Scientist: An arginine on one strand of the target meets an aspartate and a pair of aromatic rings from our 85-residue minibinder. The target is a murein hydrolase activator EnvC family protein from Roseobacteraceae.

Its sequence is: PVAIEAAPLPPATGGGPTPPAPPAAAPEPEPEPAATSRFVRPLDGPILRPYSASNEGIDISAAPGTTVRAAGDGEVAAITQDTDRVPILVIRHADGLLTVYANIRNISVSRGDAVSRGQAVAEVADGDPAFLHFEVRRGFEAVDPDRFLP

The starting binder is: GKYRVIINIFLNPKIGKPKHRGILMIYIYDKNGKEIDYDAQDPKSQKIFDKAYDKHKAEMDKKAKEAIKKGETMPTFEAYVEVDD

In silico complex, binder last:
């Protein structure tokens, strides 16, 4: 309960027992290091193509078979494809955000599964070049993923 | 078996993309109305979707183009298919 700490009463003589101060707090626990970003990178690698008018996300270079990780806690919304029949994984997150993972294979989750930030969910597919295409969407609008990544 | 397939085409509203890239949200119902989860990695559900898509590709493409011109973000298509399973 939020209690206002009462001033110690002035005893008439001598100091009567002071109620123990509420622990001032235990030294406030050191704040856990806040995540510095909303999402983690789904894989590490050079950026082949950044977010732009011609790219709805970022293309991150990596060898085929490289583990792709969920960028944040969420729920698998779909294991599907885009209108070009490219397979994609879509994860729904809090605050109306989605993350989209394309050019992947061996997806290890199913629609409706809860996923944790950093959880392995797929691998980079074969390609020349091989890369993960990664998007962040607010609703259906693609936004710059760099706003959400470290 | 016989299936009802619903395809929501979630179009990118971003201006300037020469080809649209839409995310397909696919819902499949069997003859009893029970939903079968679509999963692009599941051969059964993929086969059902492929049958619907192949049968109606031109119509779906036309509907998507019209939706882009109108600024619509989620045109919907429905198909009924029979698949050997």
């Amino acid at each position: 309960p939020v209690a206002i700490e009462a001033a110690p009463l002035p005893p008439a003589t001598g100091g009567g027992p002071t109620p123990p101060a509420p622990p001032a707090a235990a030294p406030e626990p050191e704040p856990e290091p806040a995540a510095t970003s909303r999402f983690v990178r789904p894989l590490d690698g050079p950026i082949l193509r950044p977010y732009s008018a011609s790219n709805e996300g970022i293309d991150i270079s990596a060898a085929p078979g490289t583990t792709v990780r969920a960028a944040g806690d969420g729920e698998v919304a779909a294991i599907t494809q885009d209108t070009d029949r490219v397979p994609i994984l879509v994860i729904r997150h809090a605050d109306g955000l989605l993350t989209v993972y394309a050019n992947i294979r061996n997806i290890s989750v199913s629609r409706g599964d809860a996923v944790s930030r950093g959880q392995a969910v797929a691998e980079v597919a074969d390609g020349d070049p091989a890369f993960l295409h990664f998007e962040v969407r607010r609703g259906f609008e693609a936004v710059d993923p760099d706003r959400f990544l470290p | 078996g016989k299936y009802r397939v619903i395809i929501n085409i979630f179009l990118n509203p971003k201006i300037g993309k020469p080809k649209h890239r839409g995310i397909l949200m696919i819902y499949i119902y069997d003859k009893n109305g029970k939903e079968i989860d679509y999963d692009a990695q599941d051969p059964k559900s993929q086969k059902i979707f492929d049958k619907a898509y192949d049968k109606h590709k031109a119509e779906m493409d036309k509907k998507a183009k019209e939706a882009i011109k109108k600024g619509e973000t989620m045109p919907t298509f429905e198909a009924y298919v029979e698949v050997d399973d």

Colleague: The structures and all effects on binding are a prediction model's presumably reasonable guesses, not measurements.

Scientist: What does K14R/K17Y/F49Y do to the binder?

Colleague: Predicted affinity hardly changes. Position 14 loses its hydrogen bond to target Y51, Y17 grazes target T83, and Y49 keeps target Q81 but loses R85. The starting design remains the current lead.

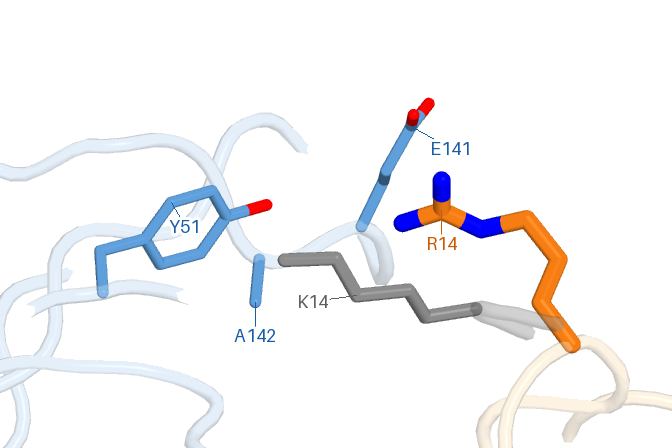
K14R near target Y51, E141 and A142, with the old side chain gray, the new orange and target residues blue. Only one of the repeated predictions is pictured each time, with dashes for its possible hydrogen bonds; some don't hold up in repeat predictions, and the text doesn't count them.

Scientist: And Y38F?

Colleague: It is expected to leave affinity about the same. Removing this loop residue's hydroxyl costs the hydrogen bond to target Q81, but the ring rests against target T80 and Q81, which may suffice.

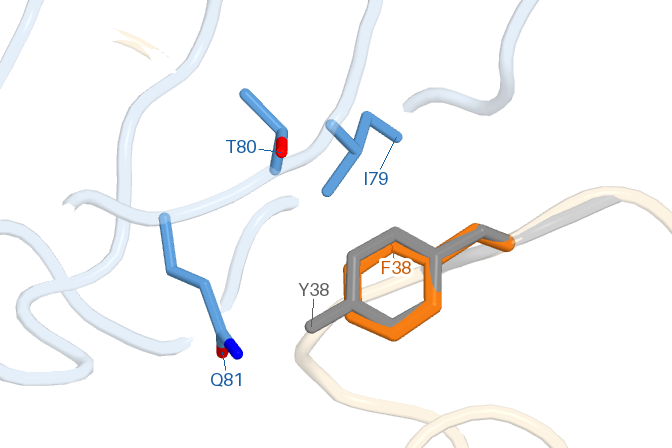
Y38F beside target I79, T80 and Q81.

Scientist: What about Q46S, in the first helix?

Colleague: No real change in affinity is expected. The glutamine only brushes target Q81 and R85, so the shorter serine probably gives up little by losing touch.

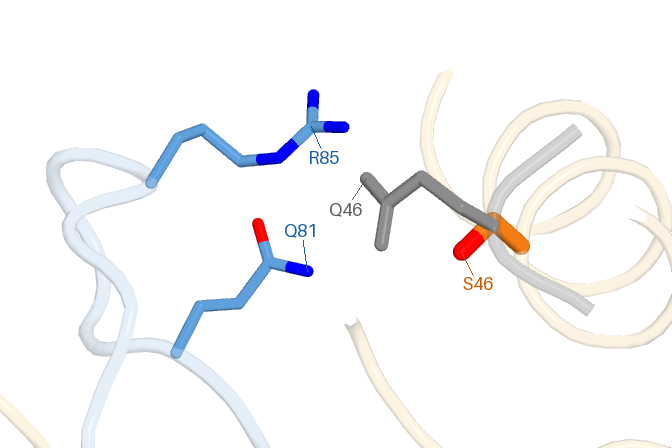
Q46S with target Q81 and R85.

Scientist: How does G22R fare?

Colleague: It is expected to reduce affinity. This loop glycine hydrogen-bonds through its backbone to target T83. Arginine merely lies against T83, and the binder shifts, suggesting that bulk fits poorly here.

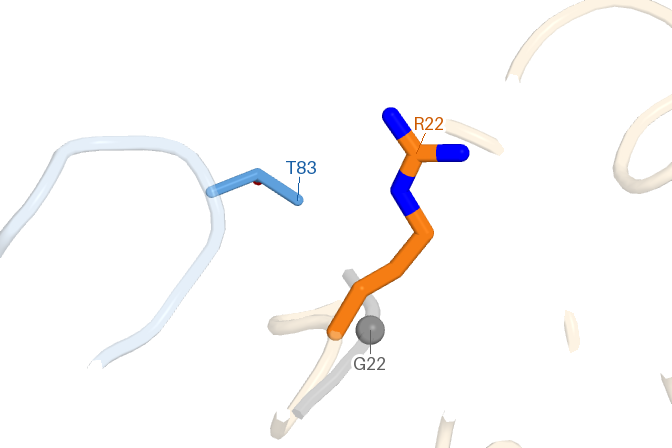
G22R beside target T83.

Scientist: And Q41K?

Colleague: A large drop in affinity is predicted. The loop glutamine sits against target I107 and hydrogen-bonds to its backbone. With lysine the binder cannot be placed reliably, perhaps because that contact needs the neutral amide.

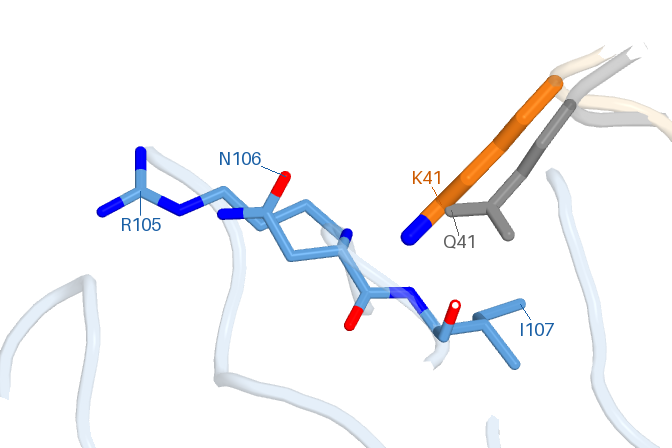
Q41K laid onto the earlier pose, near target R105, N106 and I107.

Scientist: What comes of D37L/D39Q/Q46M?

Colleague: This candidate is expected to reduce affinity sharply. In the current lead, loop residue D39 contacts target I79, while D37 skims target R111 and Q46 skims target Q81 and R85. The candidate's placement is uncertain, and no single edit can be blamed.

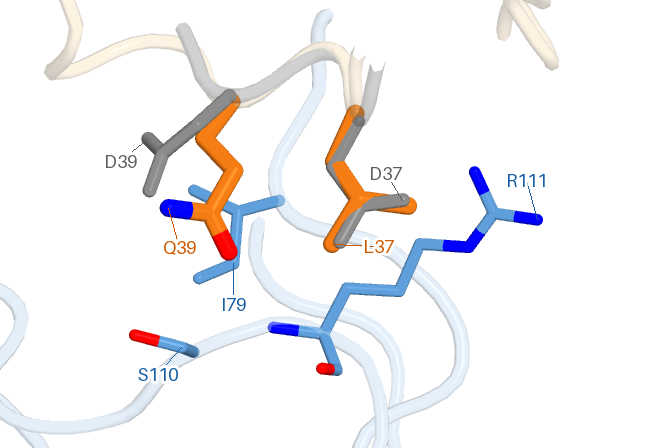
D39Q and D37L laid onto the earlier pose, near target I79, S110 and R111.

Scientist: What about Q46R?

Colleague: It is expected to enhance affinity, and it becomes the current lead. Arginine still only brushes target Q81 and R85, so its own contacts don't explain this. The benefit may be indirect: binder Y38 now leans on target Q81, and binder T73 and M74 on target F140.

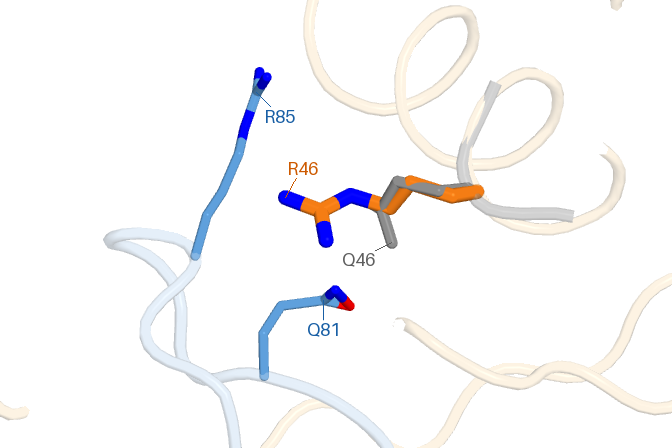
Q46R with target Q81 and R85.

Scientist: And N8D, in the first strand?

Colleague: Expected affinity holds about level, so the edit isn't kept. Neither residue steadily touches the target. Elsewhere, binder R21 gains backbone hydrogen bonds with target E56 and R137, while binder I23 leaves target V100.

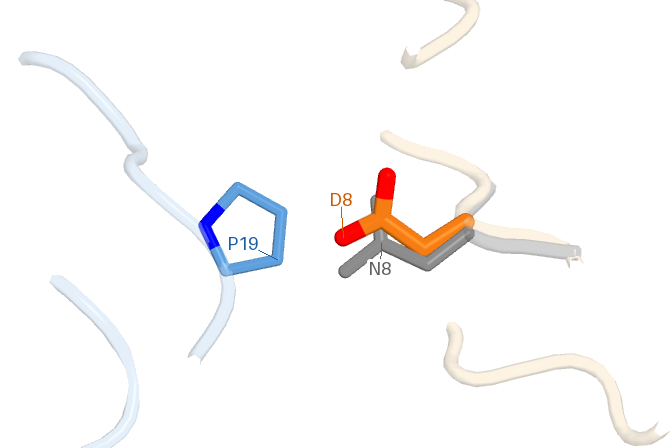
N8D with target P19.

Scientist: How does K19R/L24H/Y53T do?

Colleague: Affinity is expected to fall steeply. L24, in the second strand, pairs its backbone with target Q81 and lies along Q81, D82 and T83. Histidine keeps only T83 and a backbone hydrogen bond to target T80. Y53T loses a hydrogen bond to target T83 and most contact with R85, K19R loses a faint touch on target D84, and the binder shifts. The losses at 24 and 53 are plausible causes, but neither is isolated.

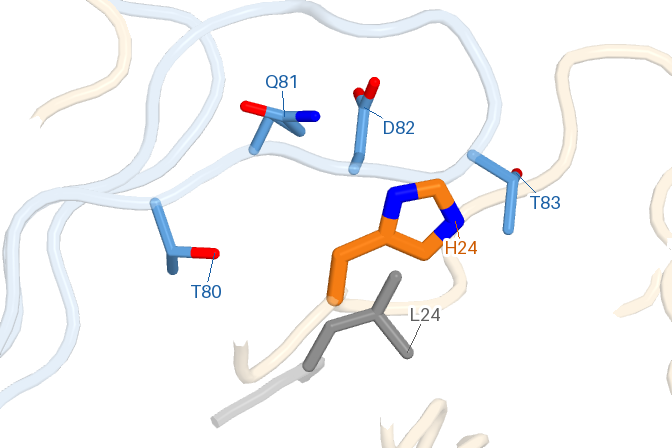
L24H along target T80, Q81, D82 and T83.

Scientist: And Q41W?

Colleague: It is expected to reduce affinity greatly. As with lysine, no dependable binding arrangement emerges. A charged chain and a large ring both fare poorly, suggesting that glutamine's size and hydrogen bonding suit target I107.

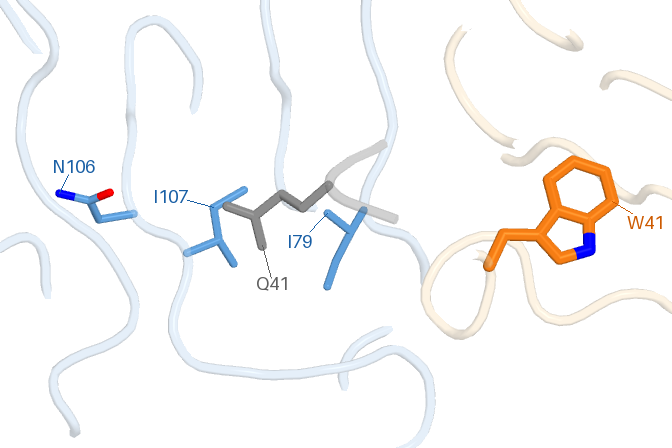
Q41W laid onto the earlier pose, near target I79, N106 and I107.

Scientist: What about N8D/D37V/F77Y?

Colleague: Together they are expected to enhance affinity, and all three join Q46R in the current lead. Position 37 trades a salt bridge with target R111 for nonpolar packing against it, while 8 and 77 stay out of steady contact. The binder shifts, and its I23 replaces T73 and M74 against target F140. N8D alone is neutral, but the credit here can't be divided.

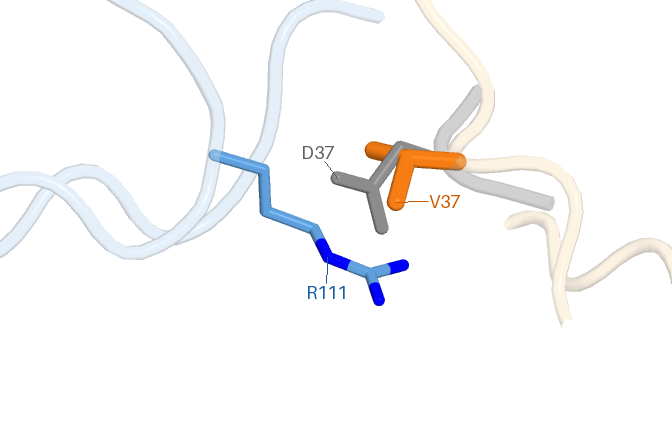
D37V beside target R111.

Scientist: What does D50K do?

Colleague: It is predicted to reduce affinity severely. This helix aspartate forms a salt bridge with target R85. Lysine would put like charges together, which may be why the binder finds no convincing placement.

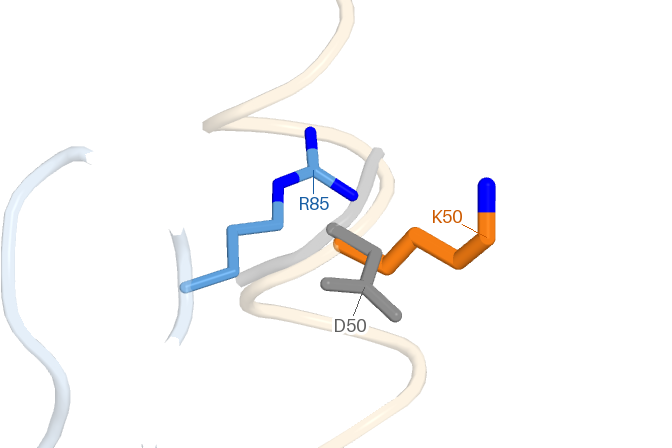
D50K laid onto the earlier pose, beside target R85.

Scientist: And I26E, in the second strand?

Colleague: Much lower affinity is expected. Isoleucine only grazes target T80, Q81 and R111, whereas glutamate hydrogen-bonds to T80 and Q81 in a shifted pose. Those bonds may not repay the cost of drawing a charge out of water or unsettling the strand.

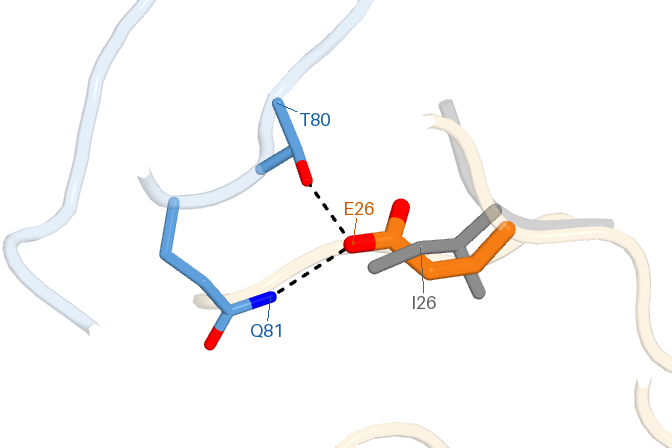
I26E with target T80 and Q81.

Scientist: How about G22H/Y38F/E72L?

Colleague: The combination is expected to reduce affinity. H22 keeps the backbone bonds to target T83 and adds packing, F38 loses its hydrogen bond to target Q81, and position 72 makes no lasting contact. The binder moves, and its I23 leaves target R137. Y38F alone is neutral in the starting design, so G22H is a suspect, though unproven.

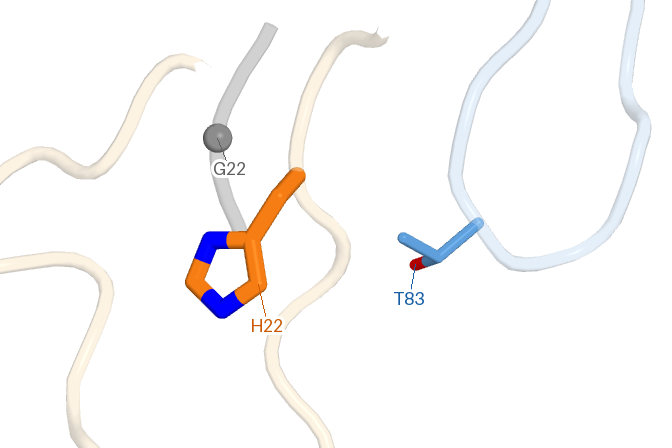
G22H beside target T83.

Scientist: And R4N/F10L/Y27F, all in strands?

Colleague: Predicted affinity goes down. Position 4 stays marginal near target P10, position 10 still meets target F140, and position 27 still meets target P19 and P20. Binder N12 loses its hydrogen bond to the backbone of target A142, but otherwise the contacts explain little.

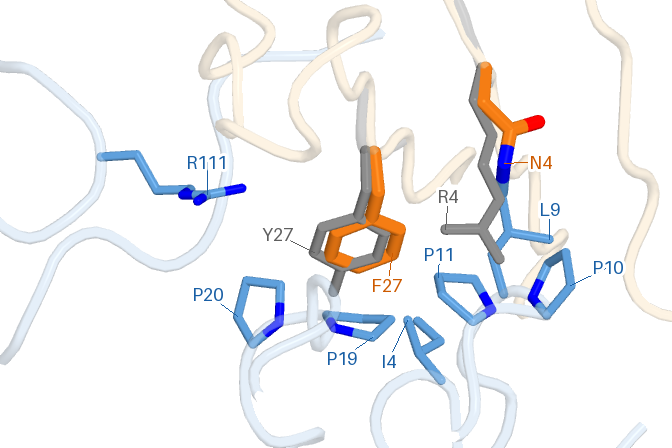
Y27F and R4N near target L9, P10, P19 and P20.

Scientist: What about G22Y?

Colleague: It is expected to reduce affinity substantially. Tyrosine retains the backbone bonds and presses on target T83, but binder N12 loses its hydrogen bond to target E56, and binder I23 leaves target F140. Every candidate with a large residue here fares worse, perhaps because bulk disturbs the surrounding loops.

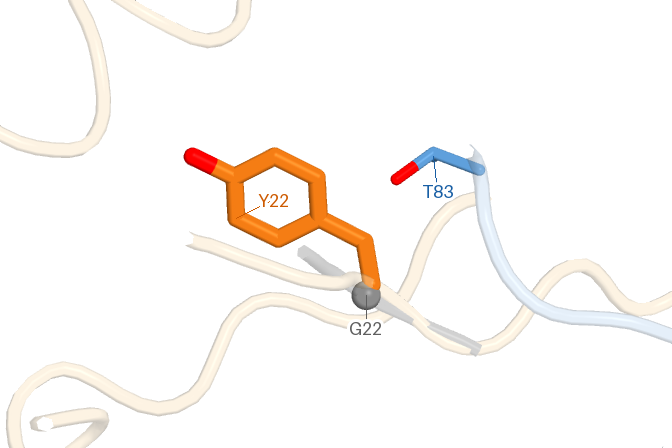
G22Y beside target T83.

Scientist: And L11F?

Colleague: Reduced affinity is the prediction. This loop leucine lightly touches target F140, while phenylalanine finds no steady partner. The binder shifts, and its N12 loses hydrogen bonds to target E56 and A142, which may account for the decline.

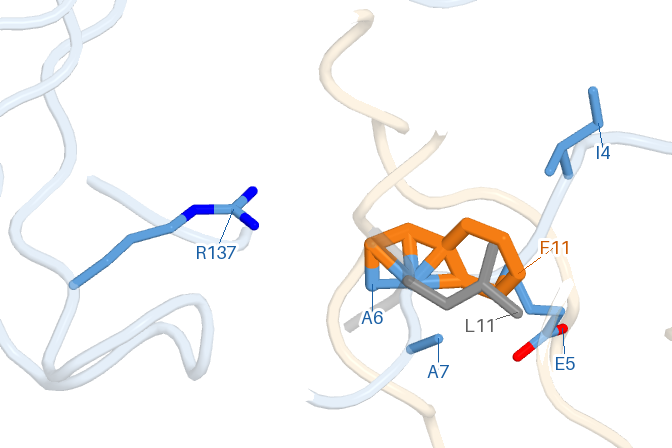
L11F with target I4, E5, A6, A7 and R137.

Scientist: What does P75L do, in the third strand?

Colleague: It is expected to enhance affinity and is carried into the current lead. Neither residue steadily contacts the target. Binder I23 swaps target I88 for V100, and binder N12 and K14 give up some contact, so the interface offers no clear explanation. Leucine restores the backbone NH that proline lacks, possibly steadying the strand.

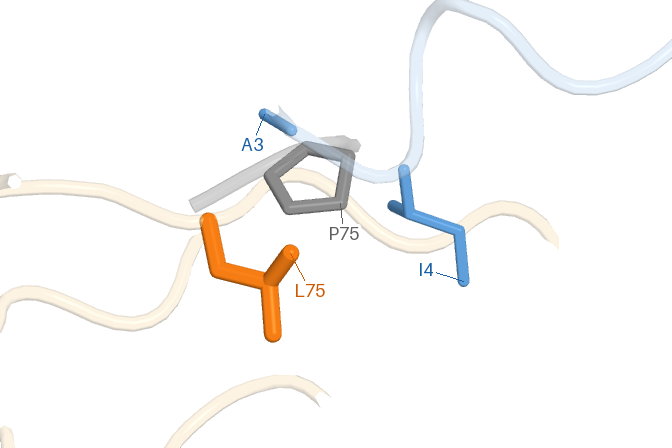
P75L with target A3 and I4.

Scientist: And R4M/I23A/Y27R?

Colleague: A large loss of affinity is expected. Positions 4 and 27 have no steady target contact before or after. Loop residue I23 nestles against target V100 and R137, whereas alanine meets I88 instead. The binder shifts, its N12 and I15 lose interactions with target E56, and its M25 leaves target A78. Lost hydrophobic bulk is a plausible cause, though the other edits may contribute.

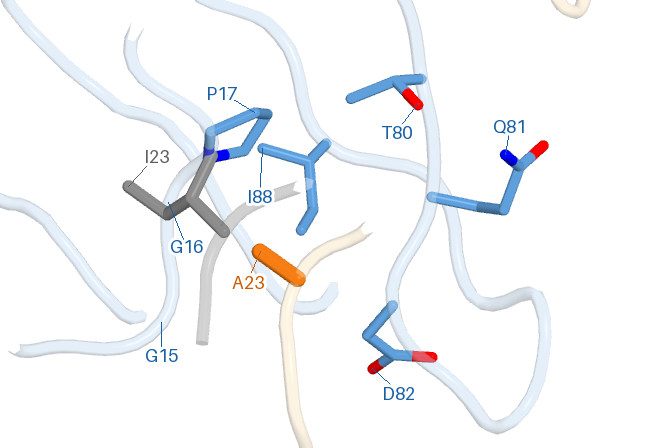
I23A near target T80, Q81, D82 and I88.

Scientist: Which design is best overall?

Colleague: The one carrying N8D/D37V/Q46R/P75L/F77Y. Its predicted affinity is far better than the start's, and its interface is modelled with confidence.

Its sequence is: GKYRVIIDIFLNPKIGKPKHRGILMIYIYDKNGKEIVYDAQDPKSRKIFDKAYDKHKAEMDKKAKEAIKKGETMLTYEAYVEVDD

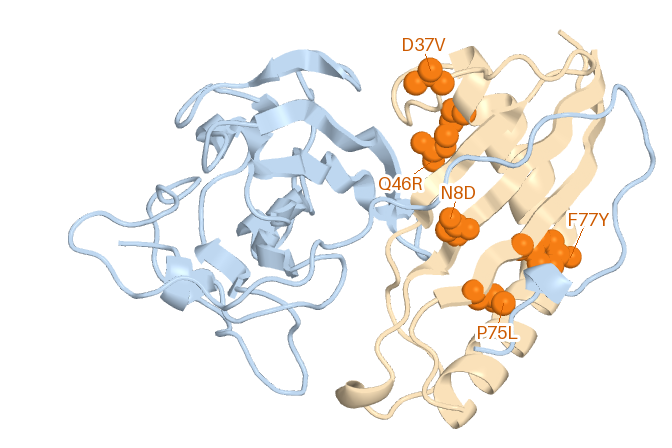
The final complex, with the target pale blue, the binder pale orange and side chains that differ from the start as orange spheres.

Scientist: So what does this target want from a binder?

Colleague: The predictions favor backbone pairing along target I79 to T83, supplied by binder A40, L24 and a compact G22. Around that, they favor glutamine at 41 for target I107, and an acidic residue at 50 for target R85, which binder Y53 and D54 also engage. Hydrophobic side chains at 10, 23 and 25 cover target F140, V100, R137 and A78. Binder N12 hydrogen-bonds to target E56, binder E35 and V37 meet target R111, and either tyrosine or phenylalanine serves at 38.

Arginine at 46 and leucine at 75 are favored despite little or no direct contact. The predictions argue against bulk at 22, lysine or tryptophan at 41, positive charge at 50, glutamate at 26 and phenylalanine at 11. Less certainly, since these come from combined edits, they also discourage shrinking 23 or 53 and placing histidine at 24.